Target, 1,4-dihydroxy-2-naphthoyl-CoA hydrolase from Prochlorococcus marinus: MLNSLLPADWLYLERIVRFGETDSAGVIHFYQLLRWCHESWEESLERYGLKAADVFPNILNKEKQPLVALPIIHCEADFWKPLQTGDHISIELLPKKISAGSFQVTFKFKRGDNYVAQALIQHQAINSQTRSCCELSTKINSWLAESLCID

Starting minibinder: GASDEEVEEFLEKFEEILREGLEGWEAQAKNPEIDFRFRFKMDGVEGIIEVFLNVNGEVRELSASKALARKAFKVMEKRYPLLMSFFFVPN

Backbone model:
């Protein structure tokens, strides 16, 4: 699905660090970083005009499952400045197609003019029923193609 | 192969480094002159788990062999279901 918005409308996002995201064990911080990346990617797709039901499974309606799943096969992150509750963070997404069946997204996190973290997540397209590798959907390919225009 | 004891020891060190990272994060929030860097890499296909932490020159590193990482991923799926829900890489 195409829309009349500019790539920056779906590739530059903002969020506020919440109290629960900075609590307790270090595992929570690790989880929060991955969650932030995945949520940012989901938001990007939604702003671009893709329906969540076309990309992600719906546990309440198993008959409307997407034909292609996009699990993470690789993630990495580099984090060099602390984030505190109430911080306003901007997130820049840099999607890149890797192959007919895979892509990655680089996430750059800023507080004001300062970078505080960077992450990279790789997704692999698989057939939802057979769990074998397959090609990216037309909709994901459209999002990737339209996102490259801001390079 | 990696034993259950080796996996548990690895995860204990992994959790300790994450906790030290939180403490270093909180320390830097109070004193911005504290140097802080945290990195991780996880790859379910190649069997990679790596963690790096530097707090004011005190470096902690941890990495697993491929066999250890693969067993650790399976344990982590049960122990940290929210974190691992993102990693659905089939065999």
């Amino acid at each position: 699905m195409l829309n009349s918005l500019l790539p920056a409308d779906w590739l530059y996002l903002e969020r506020i660090v919440r109290f629960g995201e900075t609590d307790s064990a270090g595992v929570i911080h690790f989880y929060q970083l991955l969650r932030w990346c995945h949520e940012s990617w989901e938001e990007s797709l939604e702003r671009y005009g893709l329906k969540a039901a076309d990309v992600f499974p719906n546990i309440l309606n198993k008959e409307k499952q997407p034909l292609v799943a996009l699990p993470i096969i690789h993630c990495e992150a580099d984090f060099w400045k602390p984030l505190q509750t109430g911080d306003h963070i901007s997130i820049e997404l840099l999607p890149k197609k890797i192959s007919a069946g895979s892509f990655q997204v680089t996430f750059k996190f800023k507080r004001g003019d300062n970078y505080v973290a960077q992450a990279l997540i790789q997704h692999q397209a698989i057939n939802s029923q057979t769990r074998s590798c397959c090609e990216l959907s037309t909709k994901i390919n459209s999002w990737l193609a339209e996102s490259l225009c801001i390079d | 192969g990696a034993s259950d004891e080796e996996v548990e020891e690895f995860l204990e060190k992994f959790e300790e480094i994450l906790r030290e990272g939180l403490e270093g994060w909180e320390a830097q929030a109070k004193n911005p002159e504290i140097d802080f860097r945290f990195r991780f890499k996880m790859d379910g296909v190649e069997g990679i788990i790596e963690v790096f932490l530097n707090v004011n020159g005190e470096v902690r590193e941890l990495s697993a062999s491929k066999a250890l990482a693969r067993k650790a991923f399976k344990v982590m799926e049960k122990r940290y279901p929210l974190l691992m829900s993102f990693f659905f890489v089939p065999n």

All structures and binding outcomes here are computational predictions, not measurements.

## Step 1

Binder Q28 rests on target P82, binder D43 hydrogen-bonds to target H74, and binder P90 has no steady contact. Q28L, D43H and P90D: keep or toss?

Result: Toss; predicted binding worsens greatly. H43 bonds to the backbone of target I73 instead, and the binder shifts, bringing its E26 near the like-charged target D23. Losing the H74 bond may be responsible, but no mutation is isolated.

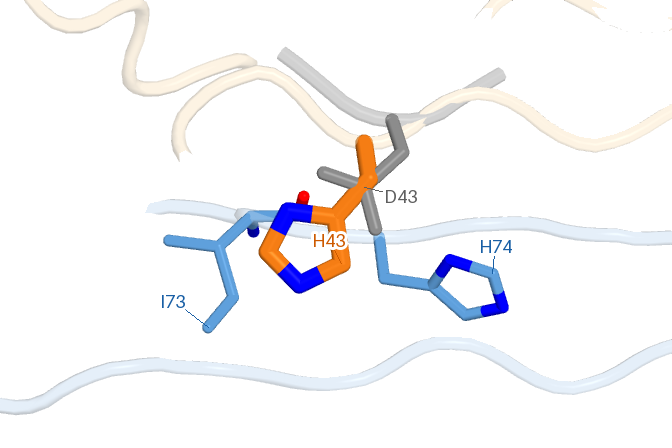
D43H beside target I73 and H74, with the old side chain gray, the new one orange and target residues blue. Here and below, any dashes link polar atoms that lie close in one sampled model; a bond that most other predictions lack is treated as absent in the text.

## Step 2

In the binder's first helix, W25 touches target H29, F79, P82 and L83, hydrogen-bonding to that leucine's backbone, while Q28 meets target P82. Is the W25I, Q28Y variant a stronger binder than the running best?

Result: Yes, it is predicted stronger and becomes the running best. I25 retains only target P82, and Y28 covers target K81 and P82. Removing the bulky tryptophan may let the helix settle against this loop.

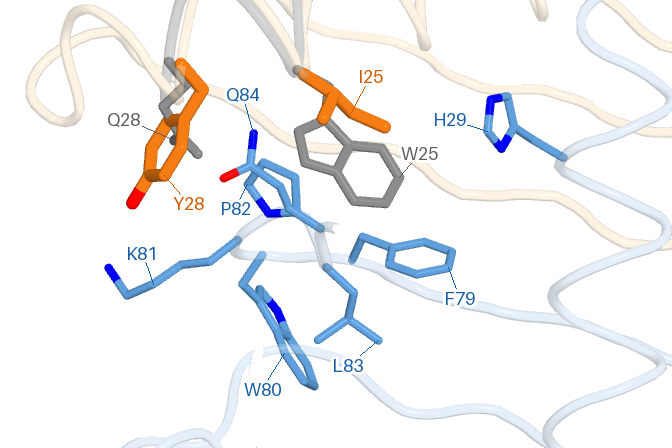
W25I and Q28Y near target H29, F79, K81, P82 and L83.

## Step 3

Binder R19 grazes target G26, and binder L22 leans on target H29. What consequence do R19H and L22T have for binding?

Result: Modelled binding weakens, so both are dropped. H19 makes only glancing contact and T22 still meets target H29, but binder L18 loses target G26. Threonine, less hydrophobic and less suited to helices than leucine, may support this stretch poorly.

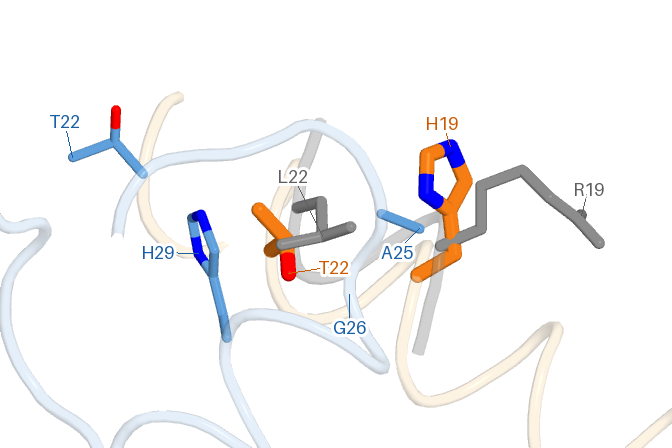
L22T and R19H near target A25, G26 and H29.

## Step 4

Binder I25 touches target P82, R37 salt-bridges target D78 and lies against W80, and binder L83 meets target F30, Y31 and L34. Would I25M, R37H and L83I be expected to raise or lower binding?

Result: Neither, most likely; the running best stands. M25 adds target V27, F30 and F79, H37 trades the salt bridge for a hydrogen bond, and I83 keeps only target Y31. Gains and losses may cancel.

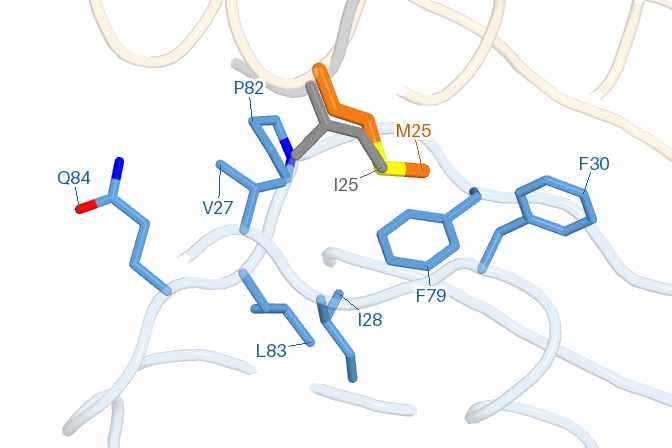
I25M among target V27, F30, F79 and P82.

## Step 5

Binder Y28 covers target K81 and P82, F40 in the binder's strand contacts target F30, L33 and A77, and G44 makes a backbone hydrogen bond with target I73. Y28Q, F40I and G44P: keep or toss?

Result: Keep all three; predicted binding improves. I40 touches target F30 and F79 and preserves a backbone bond to A77. Q28 and P44 only brush the target, and the I73 bond disappears. Proline may stiffen the binder's loop, but the contacts do not explain the gain.

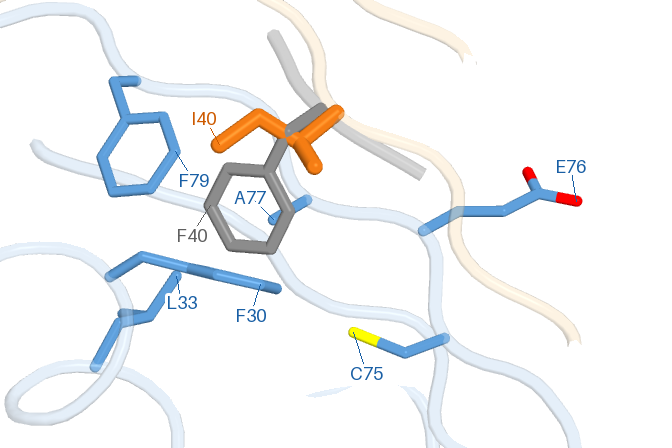
F40I near target F30, L33, A77 and F79.

## Step 6

Binder F38 lies against target F79, and binder F88 against target P71, I73, I126 and R131. Does the F38L, F88L variant bind more strongly than the running best?

Result: No, it is computed to be equivalent and is set aside. The leucines retain the backbone bonds to target F79 and I72, though L88 loses R131. Neither aromatic ring appears essential.

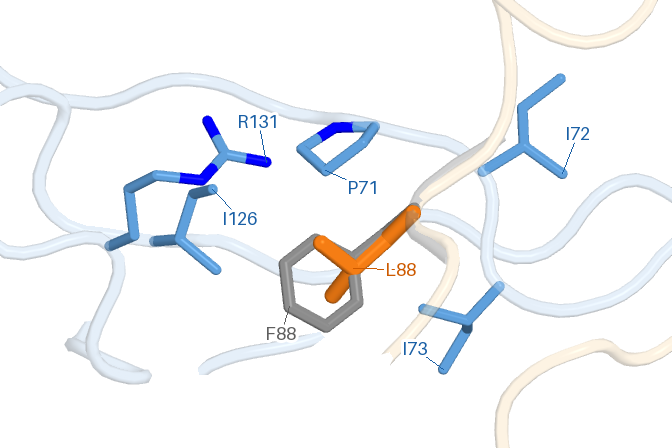
F88L near target P71, I72, I73, I126 and R131.

## Step 7

Binder I25 now touches target F79, K81 and P82, F38 pairs with target F79, and K41 meets target H74 and E76. What do I25M, F38L and K41V do to binding?

Result: Predicted binding becomes slightly stronger, giving a new running best. M25 touches target H29 and P82, L38 keeps its pairing, and V41 retains only target E76. Binder Q28 gains a hydrogen bond to the backbone of target W80. Since I25M and F38L each appeared in neutral combinations, valine's preference for strands may contribute, though it is not tested alone.

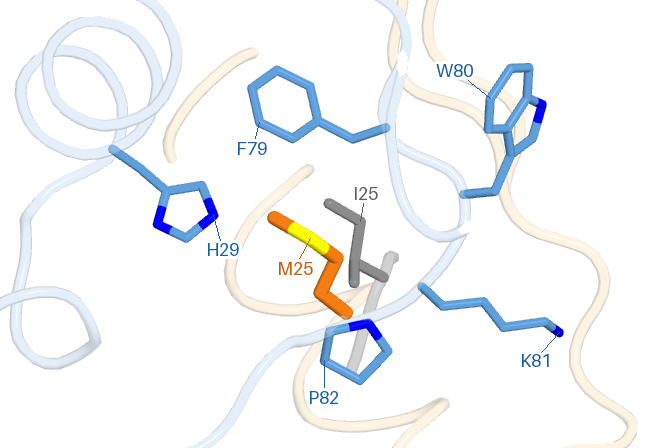
I25M near target H29, F79, K81 and P82.

## Step 8

Binder M42 touches target F30 and pairs with the backbone of C75, while binder Y80 rests on target V27. Should M42L and Y80F raise or lower binding?

Result: Neither is expected, and the running best stays. Both positions keep their contacts, suggesting that the sulfur and hydroxyl add little against these nonpolar partners.

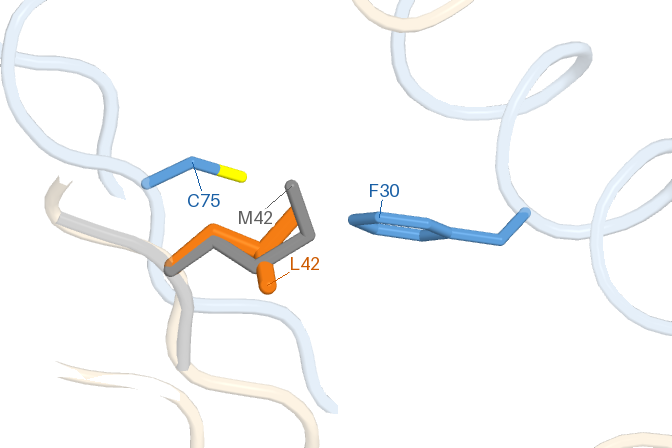
M42L beside target F30 and C75.

## Step 9

Binder N31 has no lasting contact, while F88 touches target P71 and R131 and bonds to the backbone of I72. N31D and F88Y: keep or toss?

Result: Either; predicted binding is unaffected, so the running best remains. D31 still lacks a steady partner, and Y88 adds target I73. As with leucine, the backbone bond survives, which may explain this position's tolerance.

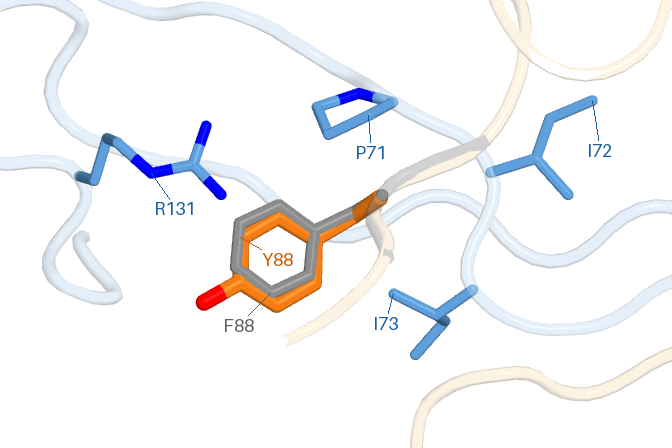
F88Y near target P71, I72, I73 and R131.

## Step 10

In the binder's third helix, L82 touches target Y31, and F86 nestles among target Y31, L34, R35, H38 and I72. Is the L82Y, F86Y variant a stronger binder?

Result: No, it is modelled as equivalent and is not adopted. The tyrosines keep those contacts except R35. Their hydroxyls gain no hydrogen bond to the target, so probably offer little.

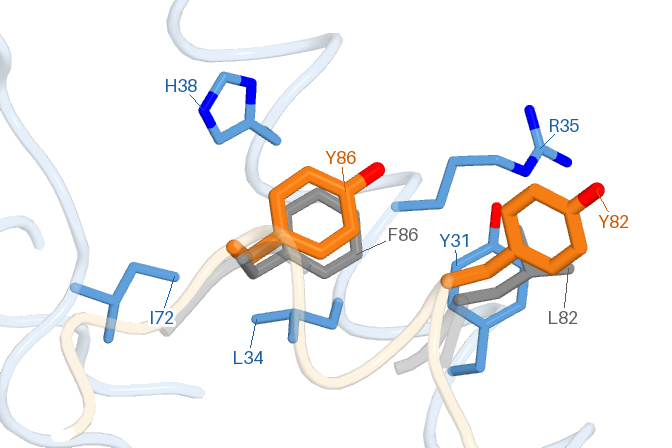
F86Y and L82Y near target Y31, L34, R35, H38 and I72.

## Step 11

Binder R37 salt-bridges target D78, M42 touches target F30, and binder R70 has no steady contact. How do R37Y, M42L and R70K affect binding?

Result: Computed binding is unchanged, as is the running best. Y37 hydrogen-bonds to target D78 and lies against W80, L42 keeps methionine's contacts, and K70 stays unengaged. A hydrogen bond plus ring packing may substitute for the charge pair.

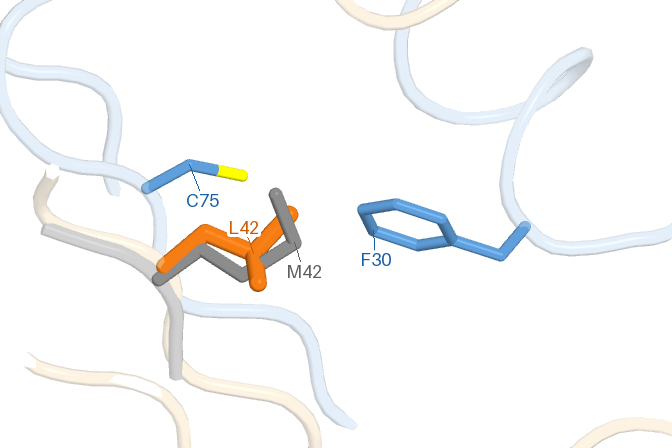
M42L with target F30 and C75.

## Step 12

Along the binder's strand, L38 touches target F79, while I40 and M42 share target F30. Would L38S, I40Y and M42W be expected to raise or lower binding?

Result: Neither, most likely, and none is carried forward. S38 loses its packing, Y40 adds target F79, and W42 adds target Y31, L34 and C75. Their backbone bonds persist, but binder L82 and F86 lose target Y31. The large rings may simply redistribute contact over the same hydrophobic patch.

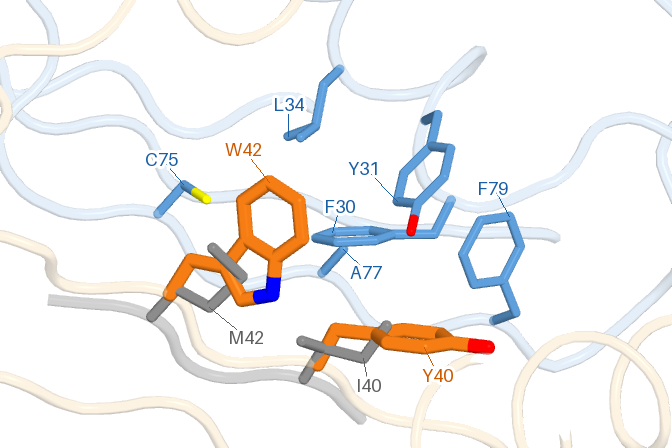
M42W and I40Y among target F30, Y31, L34, C75, A77 and F79.

## Step 13

Binder R37 pairs with target D78, M42 meets target F30, and L82 leans on target Y31. R37Y, M42L and L82R: keep or toss?

Result: Either; modelled binding holds level, and the running best stands. Y37 and L42 behave as in step 11. R82 still touches target Y31, perhaps through the nonpolar stem of its side chain.

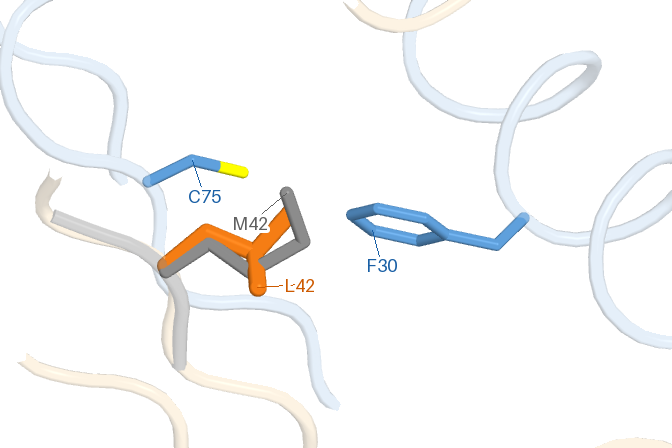
M42L next to target F30 and C75.

## Step 14

Binder L18 touches target G26 and V27, and binder L22 touches target A25, G26 and H29. Is the L18Y, L22H variant stronger than the running best?

Result: No, it is predicted equivalent and is left aside. Y18 hydrogen-bonds to the backbone of target F30, and H22 to target D23. The cost of stripping water from polar groups, along with packing lost elsewhere, may offset these bonds.

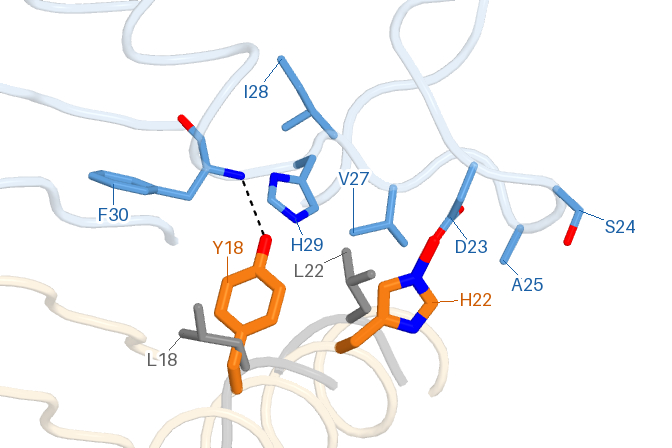
L22H and L18Y near target D23, V27, H29 and F30.

## What this target wants

The best design overall comes from step 7: GASDEEVEEFLEKFEEILREGLEGMEAQAKNPEIDFRLRIVMDPVEGIIEVFLNVNGEVRELSASKALARKAFKVMEKRYPLLMSFFFVPN

It differs from the start by W25M, F38L, F40I, K41V and G44P, and is predicted to bind far better.

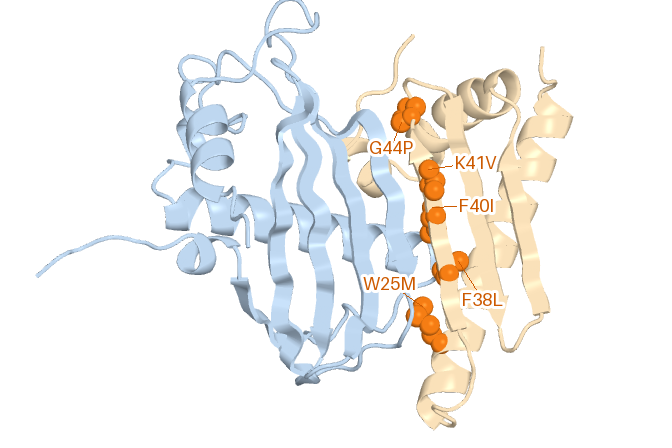
The final complex, with the target pale blue, the binder pale orange and side chains that differ from the start as orange spheres.

The predictions favor a binder strand whose positions 38, 40 and 42 pair with the backbone of target F79, A77 and C75. Medium hydrophobic side chains suffice there, and added bulk shows no clear benefit. Alongside them, the favored design has valine at 41, proline at 44, aspartate at 43 facing target H74, and a residue at 37 that can bond to target D78, apparently with or without a charge.

On the binder's first helix, the predictions favor leucines at 18 and 22, and methionine or isoleucine at 25 against target P82. Binder L83, F86 and F87 supply hydrophobic cover around target F30, Y31, L34 and I72, while binder positions 82 and 88 tolerate varied side chains.

The combinations to avoid are Q28L with D43H and P90D, which loses the H74 bond and shifts the binder, and R19H with L22T. Because mutations always come in groups here, preferences at single positions remain inferences.